Interviewer: What surface of the target does the binder cover?

Designer: The target is a DUF5050 domain-containing protein from Clostridium, possibly just one domain of it. The binder, a nanobody, covers a lysine-bearing strand near the N-terminus, an adjoining hydrophobic patch and nearby loops. Nothing here has been made or assayed, so all structures and binding effects are predictions.

Interviewer: Both chains are numbered sequentially, with no antibody numbering scheme.

The target is: MKVDGTQKQKLSNFSVNSFVPYSGQILAFNSSDNNNLYSIDLKDLSTKRLEVMNGEDMKIFNGTIYFINVTNNRHLSKMTVDLATPKVSFNDFSDYEVNE

The starting nanobody is: EVQLQASGGGFVQPGGSLRLSCAASGYTYSFYYMGWFRQAPGKEREFVSAIDLKGGDDTYYADSVKGRFTISRDNSKNTVYLQMNSLRAEDTATYYCAPILLRISGNAPELVVYWGQGTQVTVSS

The two are predicted to dock like this:
């Protein structure tokens, strides 16, 4: 099978530990910047640091963004991201640690 | 190298349905998501839908298509589908399938996408 017009494109100039698609953008924990939360706009590939935090293992389930909050003893956390403001809010679910 | 084959586009009346297919070959173990994007004339490329290839097949949709489009994949996980129902004129676009992955480049993983050839969807009365 030949490659017909397939084109590779780098979405970021930084490394990521995890990412999810979200509302026409990519949300990513930027491992080149202390795992702070970034967005990558898929229209023009512009990037923006959305929040100072230390997260990993980001996932979306049923519309809710979950992650491991490394700063807070690796608690499972959820967050809300408003890209227009922008504003990020997050809550840890419990005092339990998540090993991973 | 990654090779992509998107198909299933065509002409349809408003309210109609189409099913797009994307077959990927090459190195599929590195894909985290398979995405569908679209670009209408005079507009920027926009996200449509994605399916998580590394986990439990979680799906994601742009707000403009929620409830009308469904992304899925076959049991072999080599083909991803986009079922498009209740099509509207504003859905007219070239549709691209695009795997998203982390690639090791030098000392660190970087986020990349591969763009295949698009398939045209035209919704017109």
């Amino acid at each position: 099978m030949k490659v017909d017009g397939t084109q590779k494109q780098k979405l970021s100039n930084f490394s990521v530990n995890s990412f999810v698609p979200y509302s026409g953008q990519i949300l990513a924990f930027n491992s080149s910047d202390n795992n702070n939360l970034y967005s990558i706009d898929l229209k023009d590939l512009s990037t923006k640091r959305l929040e100072v935090m230390n997260g990993e293992d980001m996932k979306i389930f049923n519309g809710t963004i979950y992650f491991i909050n490394v700063t807070n003893n690796r608690h499972l956390s959820k967050m809300t991201v408003d890209l227009a403001t922008p504003k990020v809010s997050f809550n840890d679910f419990s005092d339990y640690e998540v090993n991973e | 190298e990654v090779q992509l084959q998107a198909s299933g586009g065509g002409f349809v009346q408003p309210g109609g349905s189409l099913r797009l297919s994307c077959a990927a070959s090459g190195y599929t173990y590195s894909f985290y998501y398979m995405g569908w994007f679209r670009q209408a004339p005079g507009k920027e490329r926009e996200f449509v839908s994605a399916i998580d290839l590394k986990g439990g097949d979680d799906t994601y949709y742009a707000d403009s298509v929620k409830g009308r489009f469904t992304i899925s994949r076959d049991n072999s996980k080599n083909t991803v589908y986009l079922q498009m129902n209740s099509l509207r004129a504003e859905d007219t676009a070239t549709y691209y399938c695009a795997p998203i992955l982390l690639r090791i480049s030098g000392n660190a993983p970087e986020l990349v996408v591969y763009w295949g050839q698009g398939t045209q969807v035209t919704v017109s009365s």

How do they meet?

Designer: Binder CDR3 runs alongside the target strand, with L111, V113 and W115 making backbone hydrogen bonds to target L11, Q9 and Q7. CDR1 and CDR3 gather around target F19, while framework residues F37 and F47 cover target L42.

Interviewer: Each candidate changes the binder and is compared with the best design so far. What does E110M/V113F do?

Designer: It is predicted to diminish binding, and its placement becomes uncertain. In CDR3, E110 forms a salt bridge with target K10, and V113 rests against target Q9 and L11. Methionine removes the charge and phenylalanine may crowd the strand, so either could be responsible.

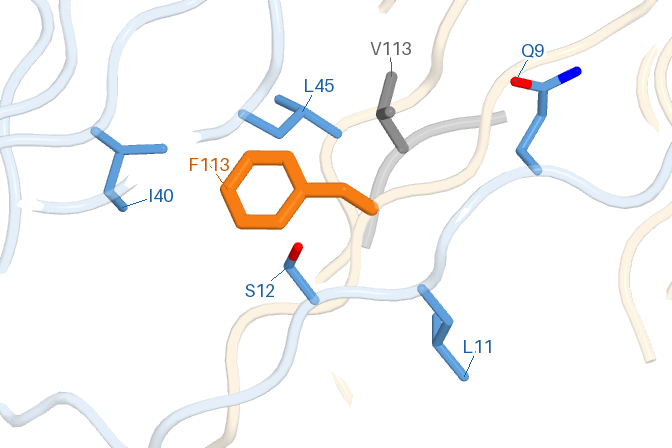
V113F beside target Q9, L11 and S12, with the old side chain gray, the new one orange and target residues blue. Here and below, any dashes link polar atoms that lie close in one sampled model; the discussion ignores those that don't recur across predictions.

Interviewer: And L111R/Y114R, also in CDR3?

Designer: That scores below the starting design, with no reliable binding geometry. L111 nestles among target L11, V16, F19 and I26, while Y114 lies against target T6 and K8. One arginine would enter a greasy patch and the other approach a lysine, both plausible costs.

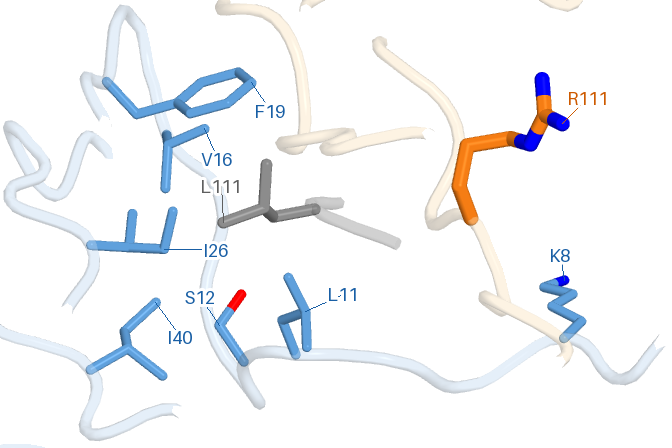
L111R laid onto the earlier design's pose, near target L11, V16, F19 and I26.

Interviewer: What about Y33P in CDR1?

Designer: It is predicted to be deleterious, leaving the docking unresolved. Y33 spans target F19, V20 and P21 and hydrogen-bonds to the F19 backbone. Proline lacks that reach and may also distort the loop.

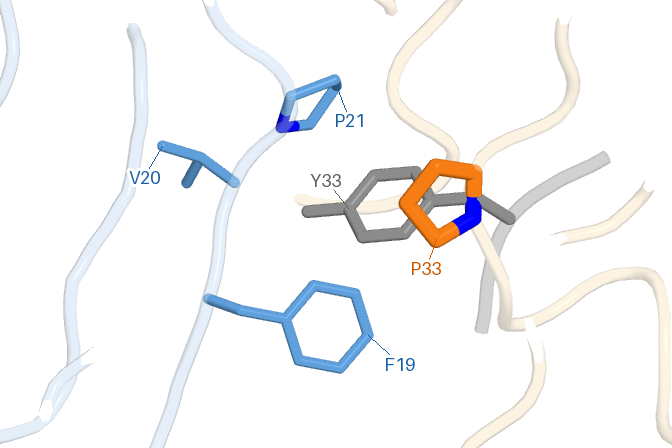
Y33P with target F19, V20 and P21.

Interviewer: How does the neighboring change, Y32T, fare?

Designer: It is predicted to boost binding and becomes the best design so far. Tyrosine and threonine both touch target F19, so the contacts don't explain the gain, though a large ring seems unnecessary here.

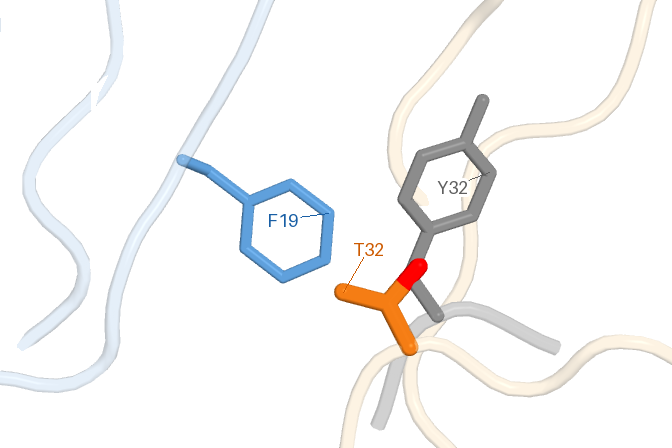
Y32T beside target F19.

Interviewer: What happens with E110D?

Designer: The candidate scores below the Y32T design. Both acids lie against target K10 and form the salt bridge. Perhaps aspartate, one methylene shorter, reaches the lysine less comfortably.

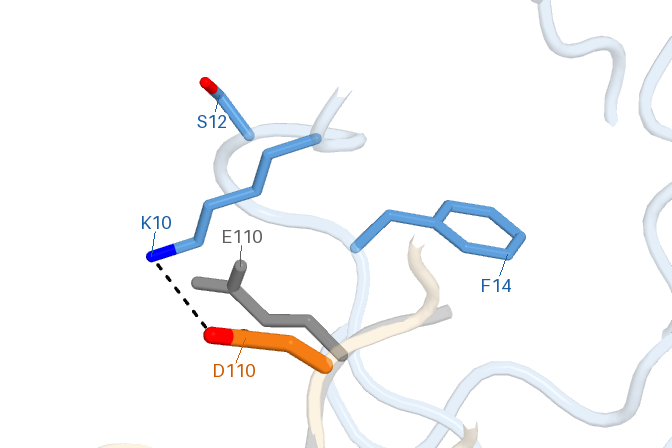
E110D with target K10, S12 and F14.

Interviewer: And L111Y?

Designer: Predicted binding diminishes sharply, and no dependable pose emerges. Leucine fits against target L11, F19 and I26 while its backbone pairs with L11. Tyrosine is probably too bulky or too polar for that spot, and arginine would share both problems.

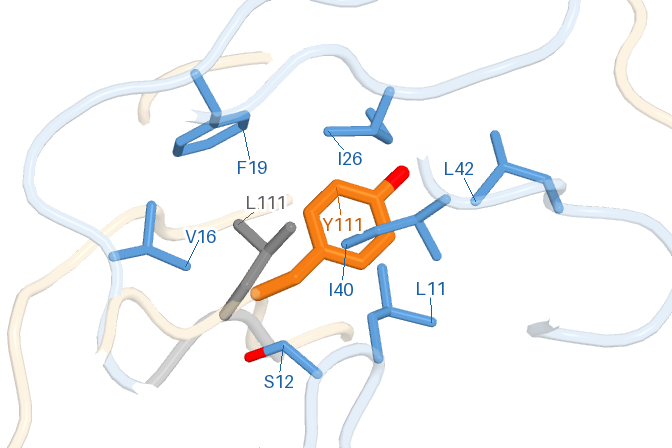
L111Y laid onto the earlier design's pose, near target L11, V16, F19 and I26.

Interviewer: What does I100W do in CDR3?

Designer: It is predicted to be deleterious. Tryptophan keeps isoleucine's contacts with target F19 and I26 and adds P21, while binder L102 picks up target N17. However, binder A50 loses its hold on P21, suggesting that the big ring displaces its neighbors.

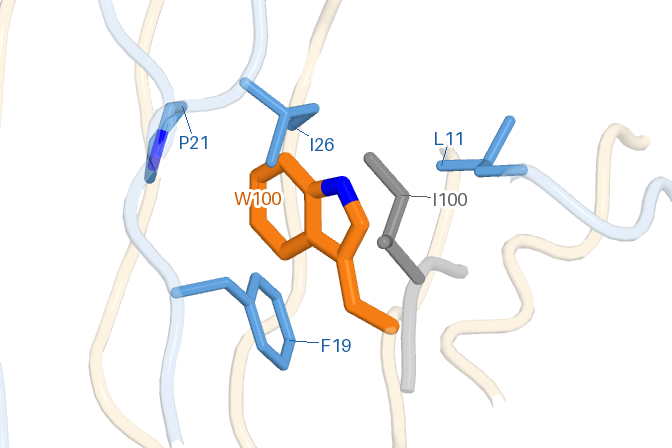
I100W among target L11, F19, P21 and I26.

Interviewer: How about D58E/L102I?

Designer: The pair scores above the best design so far, and both changes carry forward. In CDR2, D58 only grazes target I60 and F61, whereas the longer glutamate settles against F61 and hydrogen-bonds to the target N62 backbone. In CDR3, isoleucine keeps leucine's contacts with target V16 and F19, and binder P109 now leans on target S15. This candidate can't apportion the credit.

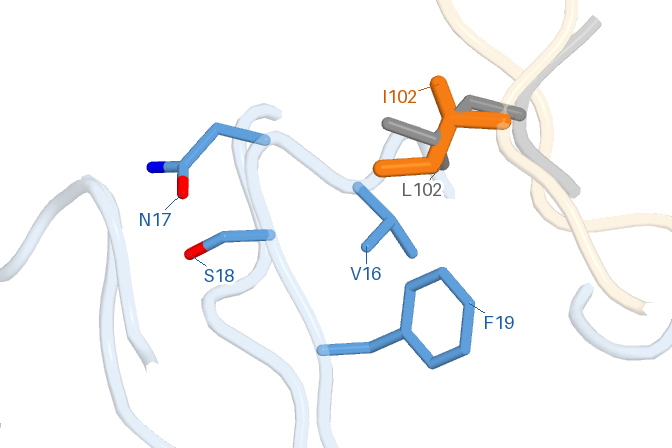
L102I with target V16, N17, S18 and F19.

Interviewer: What follows from R103E?

Designer: It is predicted to be beneficial and is kept. This CDR3 arginine sits near target K8, putting like charges together. Glutamate replaces that likely repulsion with a salt bridge.

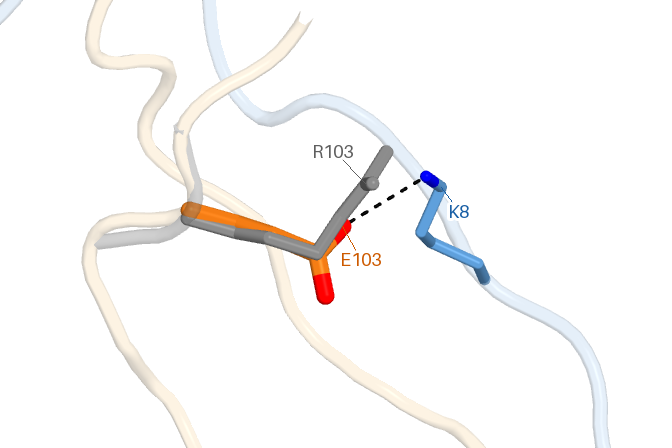
R103E beside target K8.

Interviewer: And A50M/V113L?

Designer: The predicted effect is neutral, so neither is kept. In CDR2, methionine presses on target P21, which alanine now only brushes. Leucine retains the backbone bond to target Q9 and the contact with L11, but no longer packs against Q9. Binder R45 gains a hydrogen bond to Q9, while binder Y33 loses target V20. The gains and losses may cancel.

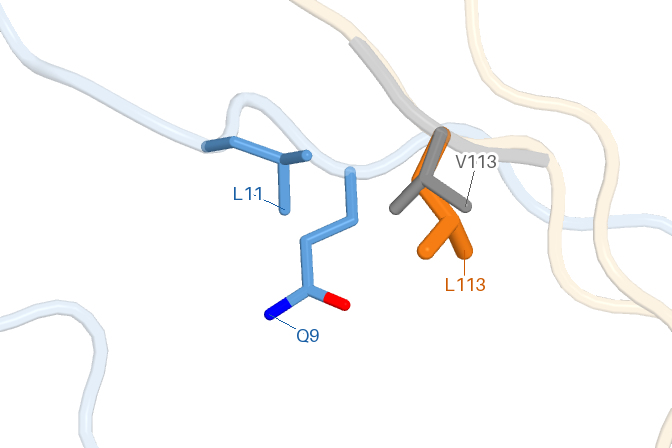
V113L with target Q9 and L11.

Interviewer: What about L101Y/E110D?

Designer: It scores below the best design so far. CDR3 position 101 stays peripheral: leucine skims target F19, and tyrosine skims F19 and K8. D110 keeps the bridge to target K10. New contacts appear, from binder R45 to target Q9 and binder E58 to target I60 and G63, without saving the candidate. E110D scores lower on its own too, so it may account for the loss.

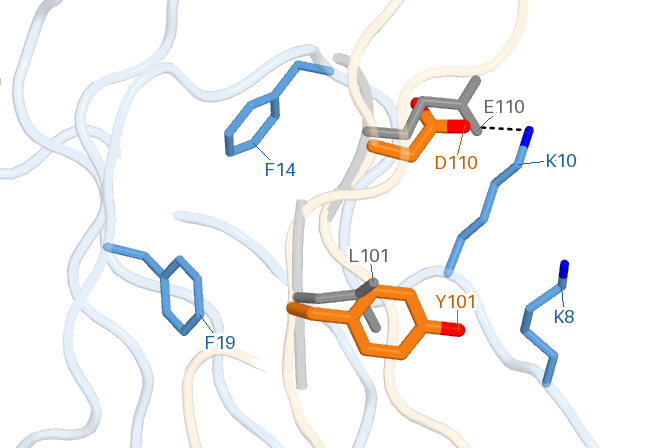
L101Y/E110D with target K8, K10, F14 and F19.

Interviewer: How does E58D/V113P come out?

Designer: It is predicted to be strongly deleterious, with no trustworthy arrangement of the chains. Aspartate shortens the side chain that reaches target F61 and N62. Proline has no backbone NH, so it probably disrupts the pairing of position 113 with target Q9, although the effects aren't separated here.

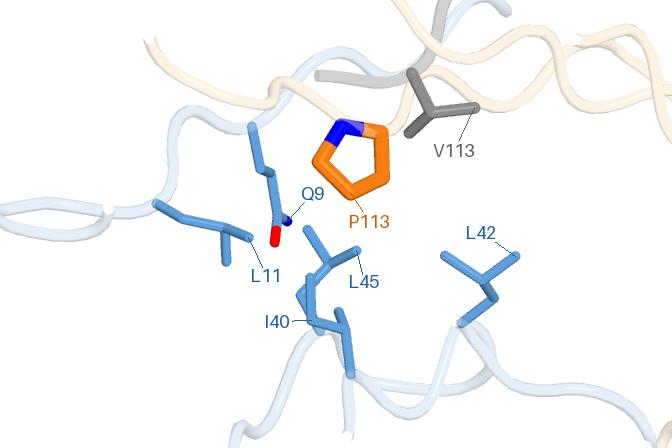
V113P near target Q9, L11, I40 and L45.

Interviewer: And I100M/V113L?

Designer: Together they are predicted to boost binding, and both carry forward. Methionine touches target F19, as isoleucine does. L113 keeps the backbone bond to target Q9 and rests on L11, and binder framework residue L4 gains contact with target T6. Flexible methionine may fit where tryptophan seems too large, but neither change appears alone, so the credit stays with the pair.

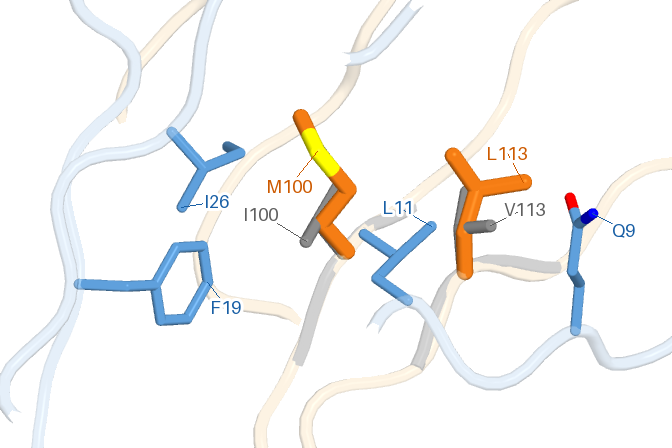
I100M/V113L with target Q9, L11, F19 and I26.

Interviewer: What does N107S do?

Designer: It scores about level with the best design so far and isn't adopted. Neither side chain at this CDR3 position makes lasting contact with the target, which fits a neutral result.

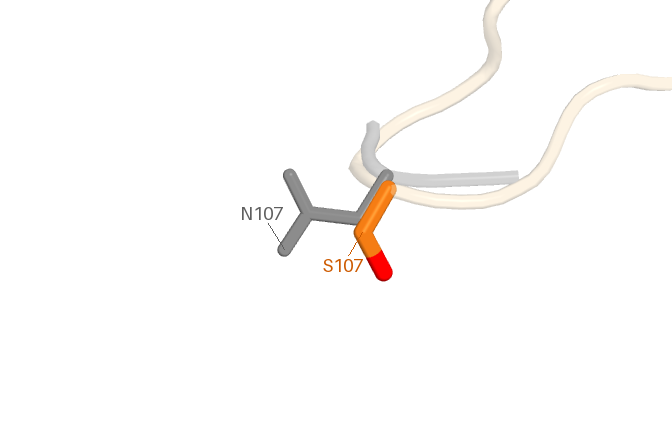
N107S, with no target residue close enough to draw.

Interviewer: And E58D by itself?

Designer: Going back to aspartate is predicted to diminish binding. It keeps the contact with target F61 and the bond to the N62 backbone, and even adds I60, so the contacts don't explain the drop. The result does suggest that glutamate contributes to the earlier gain from D58E/L102I.

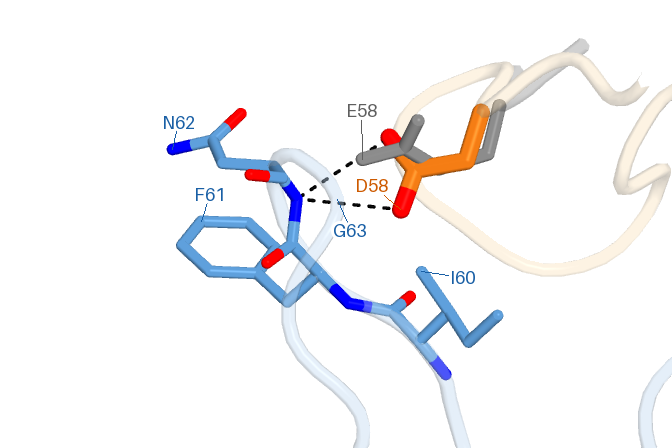
E58D with target I60, F61, N62 and G63.

Interviewer: What about Y33I?

Designer: That scores below the design with tyrosine. Isoleucine still touches target F19 and P21 but misses V20, and binder I102 loses target S18. Hydrophobicity without the ring's breadth appears insufficient.

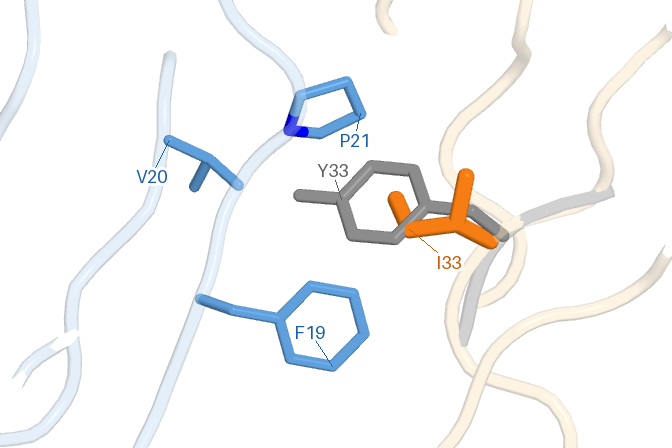
Y33I beside target F19, V20 and P21.

Interviewer: How does L113K fare?

Designer: It is predicted to diminish binding severely, and the binder can't be placed with confidence. Leucine lies on target L11 while its backbone pairs with Q9. Lysine could still make that backbone bond, so the likelier problem is a positive charge on a hydrophobic spot, along a strand already bearing target K8 and K10.

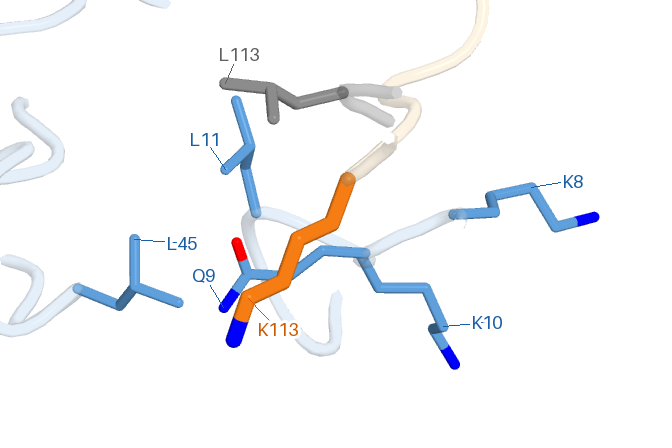
L113K laid onto the earlier design's pose, near target K8, Q9, K10 and L11.

Interviewer: And Y33T?

Designer: The prediction is deleterious. Of tyrosine's partners, target F19, V20 and P21, threonine keeps only F19, and binder T32 loses its own contact with F19. Like proline and isoleucine, it is probably too small to cover this stretch.

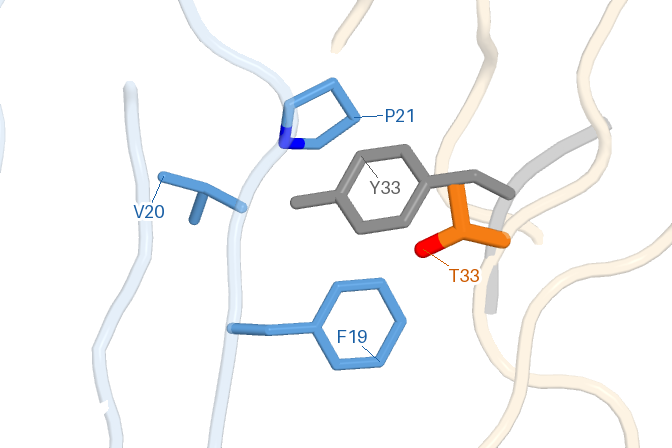
Y33T with target F19, V20 and P21.

Interviewer: Which design is best overall?

Designer: The one carrying Y32T/D58E/I100M/L102I/R103E/V113L. It scores far above the start, with a confidently predicted interface that also includes a salt bridge from binder D52 to target K59.

Its sequence is: EVQLQASGGGFVQPGGSLRLSCAASGYTYSFTYMGWFRQAPGKEREFVSAIDLKGGDETYYADSVKGRFTISRDNSKNTVYLQMNSLRAEDTATYYCAPMLIEISGNAPELVLYWGQGTQVTVSS

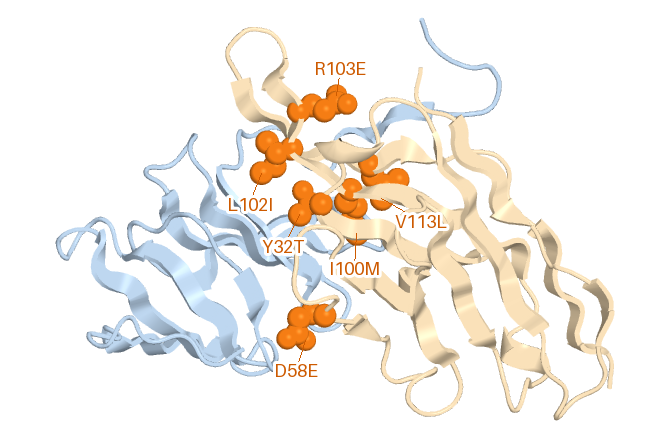
The final complex, with the target pale blue, the binder pale orange and side chains that differ from the start as orange spheres.

Interviewer: So what does this target want from a binder?

Designer: The predictions favor a CDR3 that pairs its backbone with target Q7, Q9 and L11 through binder positions 115, 113 and 111. Positions 111 and 113 suit medium-sized aliphatic side chains, leucine in the best design. Tyrosine at 111 and lysine at 113 are strongly disfavored, and candidates with arginine at 111 or proline or phenylalanine at 113 also score lower, though each carries another change.

Around target F19, the predictions favor tyrosine at binder position 33, reaching across to target V20 and P21, with the smaller threonine at 32. Methionine at 100 and isoleucine at 102 fit well, while tryptophan at 100 is best avoided.

Target K8 and K10 call for acidic partners, here glutamates at binder positions 103 and 110, and another glutamate at 58 suits target F61 and N62. The predictions weigh against arginine at 103, and against shortening glutamate to aspartate at 58 or 110, even when the same contacts survive.